# Interface edits in an antibody Fv against a bacterial beta/gamma crystallin

The starting design was an antibody Fv modelled across strands and loops of its target, a bacterial beta/gamma crystallin. All structures and binding outcomes here are computer predictions, not measurements.

Target sequence: MKKYAVMILCQLCMLMYSATAMAATAINADGYYKGIKLCGKVKVVEHFADIKVKVVESFPDLRVKVVNAFPDAIGKWQFVEHGEDFTVQFVESFPDIKIKYVESFPGVE

Starting design: VH: EVTLKESGPALVKPTQTLTLTCTFSGFLFSTSGVALGWIRQPPGKALEWLANIWSSDKKNYNPSLKNRLTISKDTSKNQVVLTMTNMDPVDTATYYCARENHISTAVWGQGTMVTVSS VL: DIQMTQSPSSLSASVGDRVTITCLASEDVSGLLAWYQQKPGKAPKLLIYAANVLESGVPSRFSGSGSGTDYTLTISSLQPEDFATYYCQQKLKNPYTFGGGTKVEIK

Structure prediction before any mutation:
Amino acid sequence: MKKYAVMILCQLCMLMYSATAMAATAINADGYYKGIKLCGKVKVVEHFADIKVKVVESFPDLRVKVVNAFPDAIGKWQFVEHGEDFTVQFVESFPDIKIKYVESFPGVE
Amino acid sequence: EVTLKESGPALVKPTQTLTLTCTFSGFLFSTSGVALGWIRQPPGKALEWLANIWSSDKKNYNPSLKNRLTISKDTSKNQVVLTMTNMDPVDTATYYCARENHISTAVWGQGTMVTVSS
Amino acid sequence: DIQMTQSPSSLSASVGDRVTITCLASEDVSGLLAWYQQKPGKAPKLLIYAANVLESGVPSRFSGSGSGTDYTLTISSLQPEDFATYYCQQKLKNPYTFGGGTKVEIK
């Protein structure tokens, strides 16, 4: 229990730290992912999106509030069919970012 | 062109197990960010969501029916299979296969009518 | 389970009328609300997703609005092909429940 449990916990902590660091590196403090501001008009596509997104229940990179107008703050997404600011595709594996839908307090975690 | 086709028995006796197969084509299930699922509609009544399965094999079931439902996939045959145990006349409905993502259900099969009676 | 209550359950209207259908969720669904049209003997057809976004190919006379628990489908000028049953569905939480439906009939 002692030696293996400590080693396994250390490895899990290192993996979680690496994933957290990659997620924090992926979305900067100003709410950008690789130069894309994460607010605005969003079009869902099946392929070749600007951002691959996984919807999660916990530990998101970004809290998203769906809005019908004025998507003017980080995490406020207005879905559209045309005139998008960026495109997303939903994925189950290898996402660029993880999101959780919220009614209040959208933004970077 | 995306297509979904339901197949299975039109008539099932009470207590029997229903097996429904959805055969799909026209998209790559593994890369499309979608689930395939089942929704039913009793004659003249509202739609009831039953279950879905993602390419990752993540499965979701309507909690009210969880003990009776099993969903599985066979990607080599482009099929998703629903089984529902202990069928009862109240389970008489049109059963739809559908392709859904996190925000919508945009593709539906034509549906298959299943009658449960002695 | 999130209960979805549609009203009215049915309505009669004439071609050209403005039709409003409401969907009330028993808890906040965060804009994850879809609308479907179903004609007799046919599968449902997606009209609107994310509360207010028209699916490709859907006429602009259809619009959706609302947030939180209260959502509305509006047909600005009813056409003969719009006589159908309409369903809402929340896409936030399993089970992804549908409303009871609203049948729109010719007056």
């Amino acid at each position: 229990m002692k030696k293996y449990a400590v080693m396994i916990l250390c490895q899990l902590c290192m993996l979680m730290y690496s994933a957290t660091a990659m997620a924090a590196t992926a979305i900067n403090a100003d709410g950008y992912y690789k130069g894309i501001k994460l607010c605005g008009k969003v079009k869902v596509v099946e392929h070749f999106a600007d951002i691959k997104v996984k919807v999660v229940e916990s530990f998101p990179d970004l809290r998203v509030k769906v809005v019908n107008a004025f998507p003017d703050a980080i995490g406020k997404w207005q879905f559209v069919e045309h005139g998008e600011d960026f495109t997303v595709q939903f994925v189950e594996s290898f996402p660029d970012i993880k999101i959780k839908y919220v009614e209040s307090f959208p933004g970077v975690e | 062109e995306v297509t979904l086709k339901e197949s299975g028995p039109a008539l099932v006796k009470p207590t029997q197990t229903l097996t429904l197969t959805c055969t799909f084509s026209g998209f790559l299930f593994s890369t499309s960010g979608v689930a395939l699922g089942w929704i039913r509609q009793p004659p003249g009544k509202a739609l009831e969501w039953l279950a879905n399965i993602w390419s990752s094999d993540k499965k979701n079931y309507n909690p009210s029916l969880k003990n009776r439902l099993t969903i599985s996939k066979d990607t080599s045959k482009n099929q998703v299979v629903l089984t529902m145990t202990n069928m009862d006349p109240v389970d008489t409905a049109t059963y739809y296969c559908a392709r859904e993502n996190h925000i919508s259900t945009a593709v539906w099969g034509q549906g298959t009518m299943v009658t449960v009676s002695s | 389970d999130i209960q979805m209550t549609q009203s009215p359950s049915s309505l009669s209207a004439s071609v050209g009328d403005r039709v409003t259908i409401t969907c009330l969720a028993s808890e906040d669904v965060s804009g994850l609300l879809a609308w479907y049209q179903q004609k007799p003997g046919k599968a449902p057809k997606l009209l609107i997703y994310a509360a207010n976004v028209l699916e490709s190919g859907v006429p602009s006379r259809f619009s959706g609005s609302g947030s939180g628990t209260d959502y509305t489908l509006t047909i600005s000028s009813l056409q003969p092909e719009d006589f159908a049953t309409y369903y809402c569905q929340q896409k936030l939480k399993n089970p992804y429940t549908f409303g009871g439906g609203t049948k729109v009939e010719i007056k």

Numbering is sequential along each chain, and binder residues are marked VH or VL.

CDR-H3 rested on the target's hydrophobic strand residues Val44, Val55 and Phe90, while VH Arg99 paired with target Glu46. CDR-H2 lay against target Glu92, CDR-L1 against Tyr101 and Glu103, and CDR-L2 and the adjoining framework against Asn68, Phe79 and Glu81.

## VL D28E

VL Asp28, in CDR-L1, lay against target Glu103 despite their shared negative charge. As a result of lengthening it to glutamate, predicted affinity rose, and the edit was carried forward. The like-charge contact remained, but VL Ser30 gained backbone and side-chain hydrogen bonds to Glu103, so the loop may have settled differently.

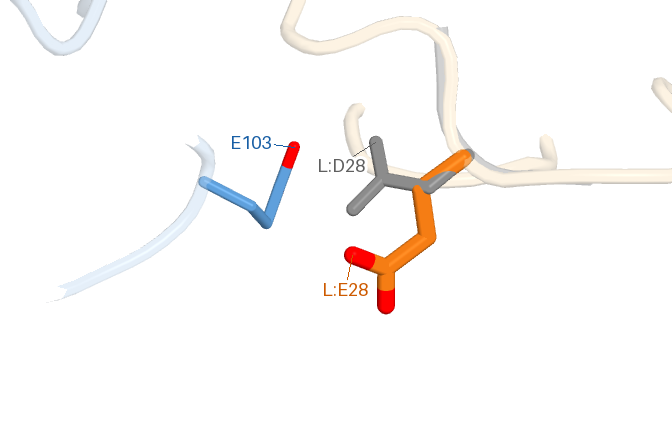
VL D28E beside target Glu103, with the old side chain gray, the new one orange and the target blue. These views use one predicted model apiece and draw its polar contacts as dashes; the description keeps to bonds found in a majority of the models.

## VL Y49R

Framework residue VL Tyr49 packed against target Glu81 and hydrogen-bonded to it. The arginine variant was predicted to bind less tightly than the best design so far. It formed a salt bridge with Glu81, but VH Thr31 lost its backbone hydrogen bond to target Gln89, and VL Asn52 left target Asn68. Charge pairing apparently could not replace the tyrosine's fit.

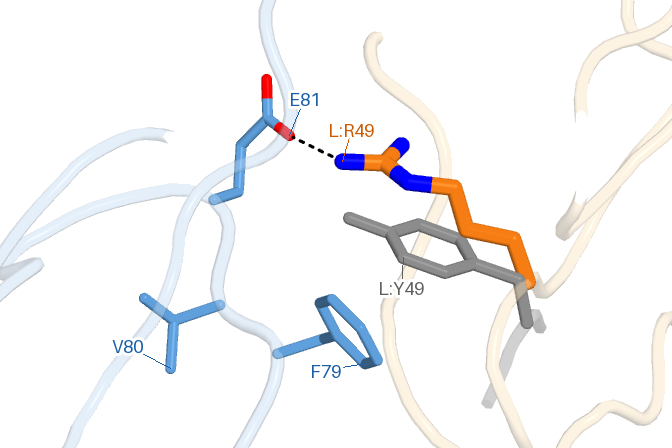
VL Y49R with target Phe79, Val80 and Glu81.

## VL Y49F

Next came phenylalanine, which kept the ring of VL Tyr49 without the hydroxyl that bonded to target Glu81. It hurt predicted binding. The ring now only grazed Glu81, suggesting that the hydroxyl had secured the contact.

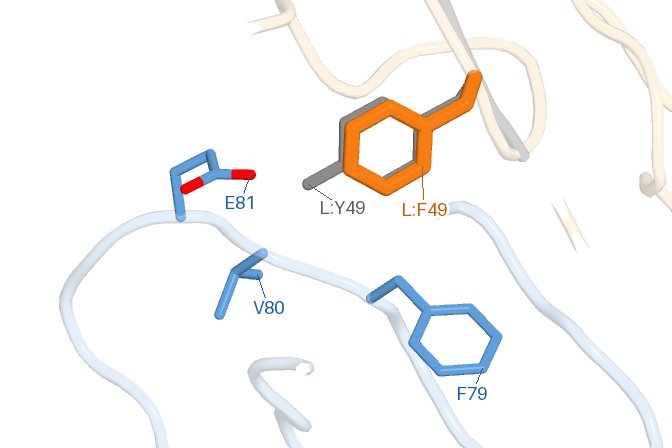
VL Y49F with target Phe79, Val80 and Glu81.

## VL Y49H

Histidine put a smaller polar ring where VL Tyr49 met target Glu81. In modelled binding, the advantage went to the best design so far. Histidine hardly reached Glu81, and backbone hydrogen bonds from VH Thr31 to target Gln89 and VL Ser30 to target Glu103 disappeared. Tyrosine's reach, ring and hydroxyl probably mattered together.

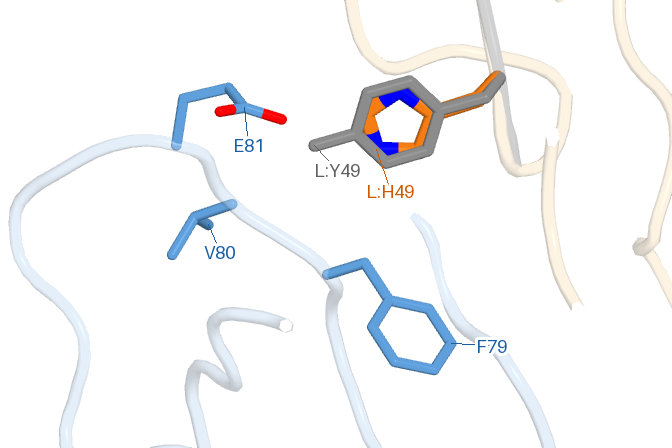
VL Y49H with target Phe79, Val80 and Glu81.

## VL V53T

In the best design so far, VL Val53 of CDR-L2 rested against target Phe79 and Val80. With threonine there, computed affinity increased, and the edit was kept. Threonine preserved that packing and added a hydrogen bond to the Phe79 backbone. Being nearly valine's shape, it likely satisfied a polar backbone group without needing extra room.

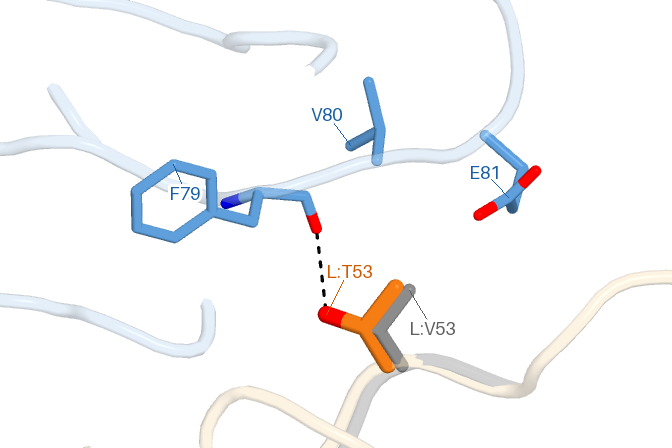
VL V53T with target Phe79, Val80 and Glu81.

## VL T53F

Phenylalanine replaced the new VL Thr53, which touched target Val80 and bonded to the Phe79 backbone. This variant was predicted to bind far less tightly. No reliable pose emerged, though the lost hydroxyl and added bulk were plausible causes.

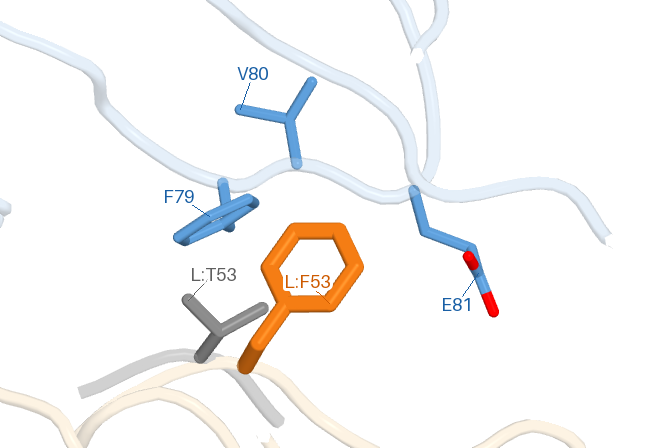
VL T53F with target Phe79, Val80 and Glu81.

## VH H102F

Over in CDR-H3, VH His102 sat against target Val55 and Phe90 and, at this stage, hydrogen-bonded to Glu92. Swapping it for phenylalanine badly hurt predicted binding. The complex could not be modelled with confidence. Despite its hydrophobic neighbours, the position may need a smaller or more polar ring.

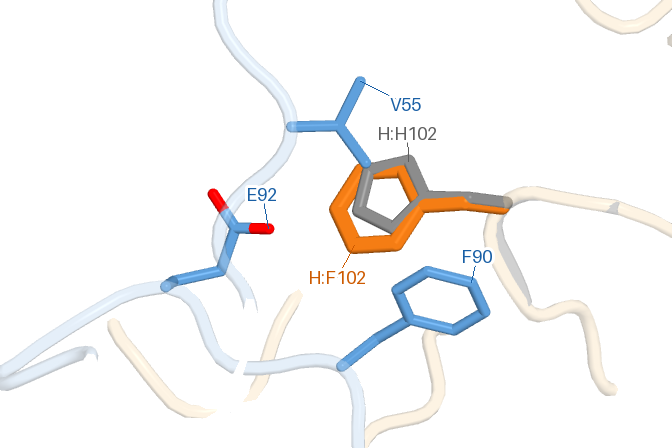
VH H102F laid onto the earlier design's pose, with target Val55, Phe90 and Glu92.

## VL T53W

Tryptophan was tried where VL Thr53 met target Phe79 and Val80. The prediction favored the best design so far by a wide margin. As with phenylalanine, the pose was uncertain, consistent with too little room for an aromatic ring.

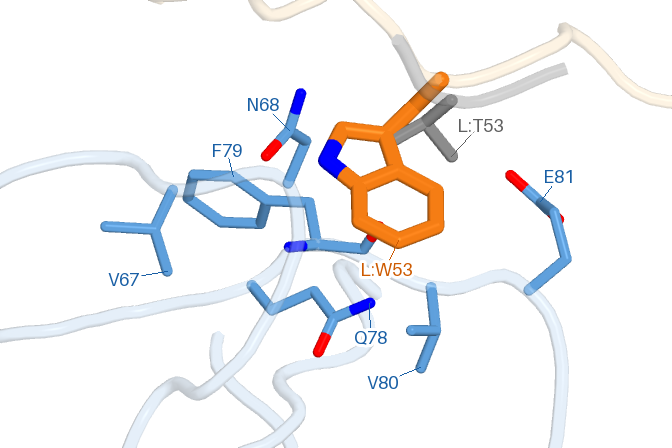
VL T53W with target Val67, Asn68 and Gln78 through Glu81.

## VL S30R

VL Ser30, in CDR-L1, touched target Tyr101 and hydrogen-bonded to Glu103. Changing it to arginine cost predicted affinity. Arginine lay along target Tyr101, Val102 and Glu103 and bonded to the Tyr101 backbone. The backbone bond to Glu103 survived, but the side-chain bond went, as did that from VH Ser32 to target Glu46. Those losses may have outweighed the broader packing.

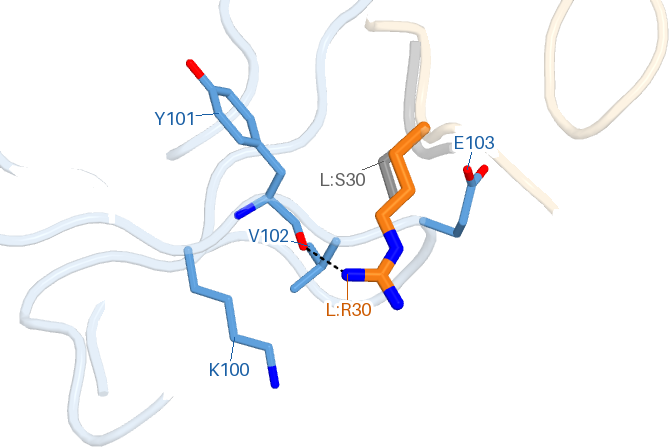
VL S30R with target Lys100 through Glu103.

## VL S56N

VL Ser56, in CDR-L2, only brushed target Glu81. The asparagine variant was predicted to bind about as tightly as the best design so far, and was not kept. It did pack against Glu81, but this peripheral contact seemed to be worth little.

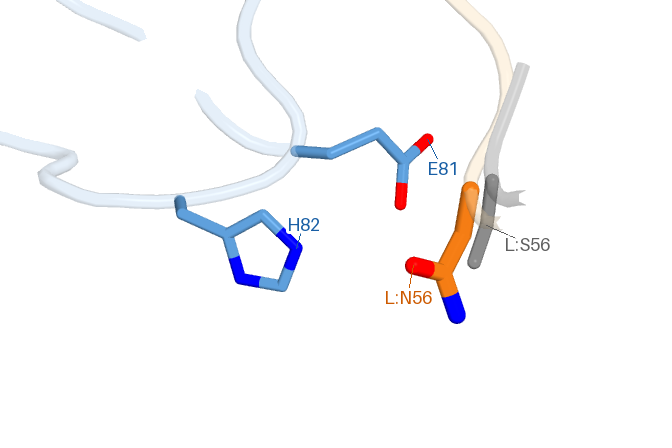
VL S56N with target Glu81 and His82.

## VH G33I

In CDR-H1, VH Gly33 made only glancing contact with target Phe90. Putting isoleucine there sharply weakened predicted binding. There was no dependable pose to inspect, but a branched side chain could have crowded the interface or strained the loop.

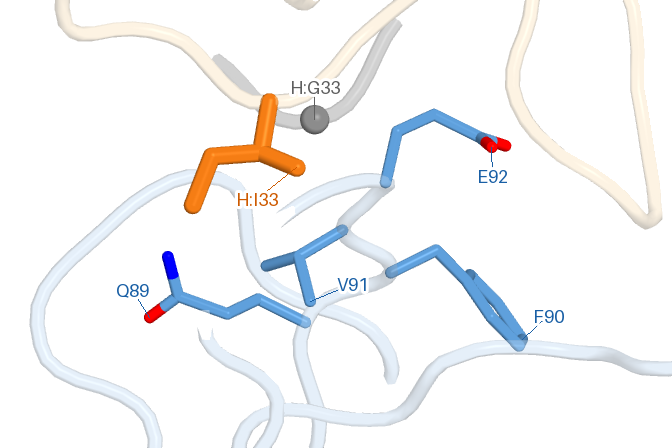
VH G33I with target Gln89 through Glu92.

## VH R99S

Serine replaced VH Arg99, the CDR-H3 salt-bridge partner of target Glu46. On computed binding, the best design so far came out ahead. Serine made no stable target contact, VH Ser32 lost its hold on Glu46, and a salt bridge between VH Lys58 and target Glu92 also vanished. The long, positive arginine probably helped anchor VH on this acidic surface.

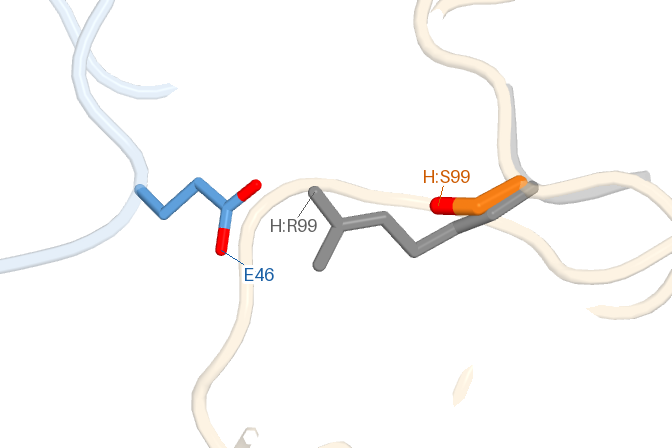
VH R99S with target Glu46.

## VH G33W

VH Gly33, at the fringe of target Phe90, was next changed to tryptophan. As a result, predicted affinity fell steeply. The indole reached target Val91, but VH Thr31 lost its bond to target Gln89 and VH Ser32 its contacts with Glu46. The bulk likely displaced CDR-H1.

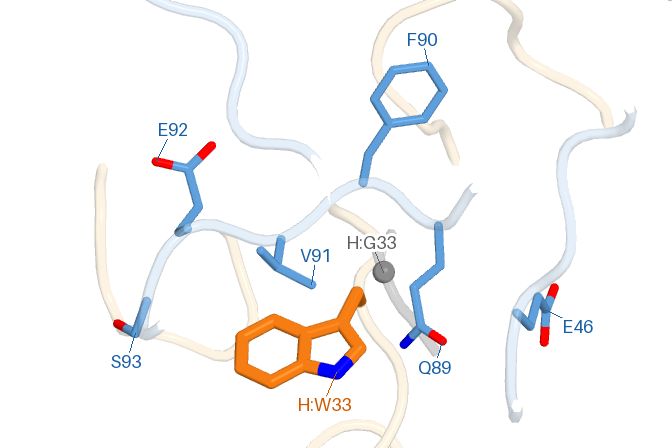
VH G33W with target Glu46 and Gln89 through Ser93.

## VH G33D

Aspartate added a short acidic side chain where VH Gly33 skirted target Phe90. This variant was expected to bind much more weakly, and its placement was unreliable. Nearby target glutamates may have repelled it, but limited space or a need for glycine's flexibility would better explain all three replacements.

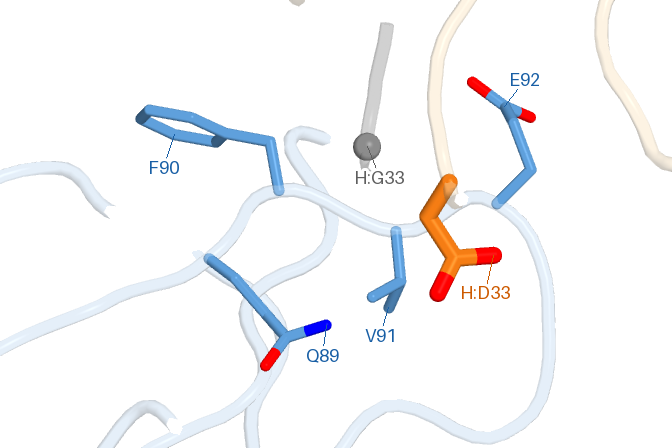
VH G33D with target Gln89 through Glu92.

## VL A50F

Back in CDR-L2, VL Ala50 was tucked against target Phe79. Enlarging it to phenylalanine greatly harmed modelled binding. No trustworthy pose resulted, and the methyl group may already have filled the available space.

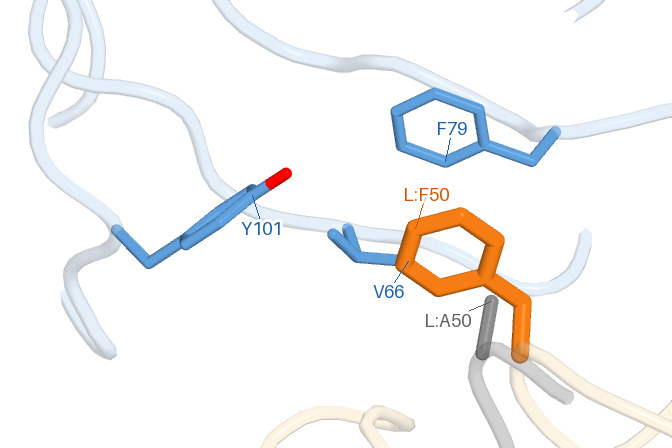
VL A50F with target Val66, Phe79 and Tyr101.

## VL N52S

Serine shortened VL Asn52, a CDR-L2 residue lying against target Asn68. Against the best design so far, the predicted advantage went to the variant, which was carried forward. Serine scarcely met Asn68 and nothing new formed elsewhere, so the contacts did not explain the gain.

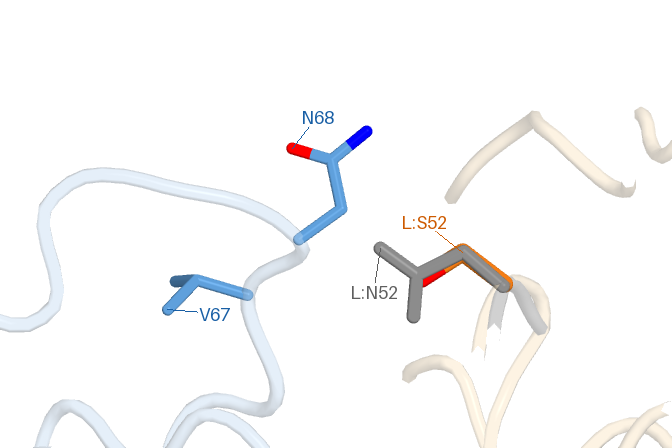
VL N52S with target Val67 and Asn68.

## VL E28D

VL Glu28, still against target Glu103, was returned to aspartate. Predicted affinity was essentially unchanged, and glutamate stayed. Aspartate remained near Glu103 without packing against it, while VL Ser30 lost its backbone bond to Glu103 and gained contact with target Val102. That trade may have balanced out, and glutamate's earlier advantage may have depended on the surrounding sequence.

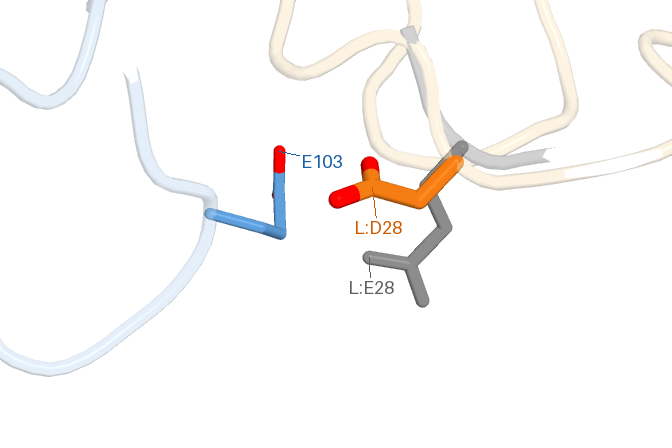
VL E28D with target Glu103.

## VL D28E/N52S/V53T

The best design overall carried VL D28E/N52S/V53T with VH unchanged. It had a confidently modelled interface and was predicted to bind far better than the start.

Final design: VH: EVTLKESGPALVKPTQTLTLTCTFSGFLFSTSGVALGWIRQPPGKALEWLANIWSSDKKNYNPSLKNRLTISKDTSKNQVVLTMTNMDPVDTATYYCARENHISTAVWGQGTMVTVSS VL: DIQMTQSPSSLSASVGDRVTITCLASEEVSGLLAWYQQKPGKAPKLLIYAASTLESGVPSRFSGSGSGTDYTLTISSLQPEDFATYYCQQKLKNPYTFGGGTKVEIK

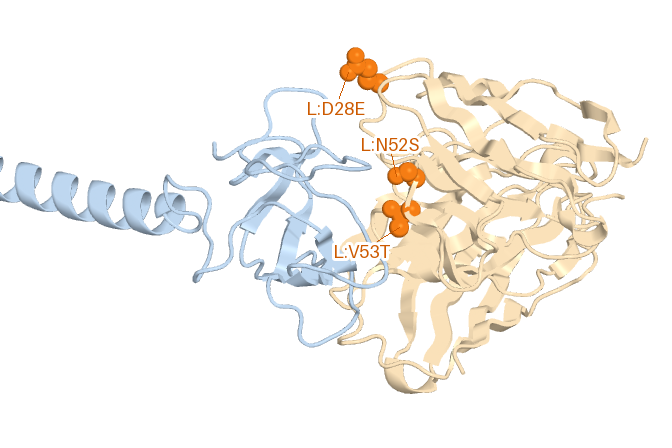
The whole final complex, with the target pale blue, the binder pale orange and the side chains of VL D28E/N52S/V53T as orange spheres.

## What this target wants from a binder

The predictions favored a hydrophobic centre surrounded by well-fitted polar contacts. VH His102 and Ile103 together covered target Val44, Val55, Phe79 and Phe90. VH Trp54 met target Glu92 and VL Leu32 met Tyr101, though of these four binder positions only His102 was varied.

Around that centre, the target's glutamates were best served by arginine at VH 99 for Glu46, tyrosine at VL 49 for Glu81 and serine at VL 30 for Glu103. CDR-L2 did best with small residues: alanine at VL 50, serine at VL 52 and threonine at VL 53, bonded to the target's Phe79 backbone. The preference for glutamate over aspartate at VL 28 was less secure.

The predictions argued against replacing VH Gly33, putting aromatic rings at VL 50 or 53, or swapping VH His102 for phenylalanine. They also argued against adding arginine merely because the target is acidic: at VL 49 and VL 30, a well-placed hydroxyl did better.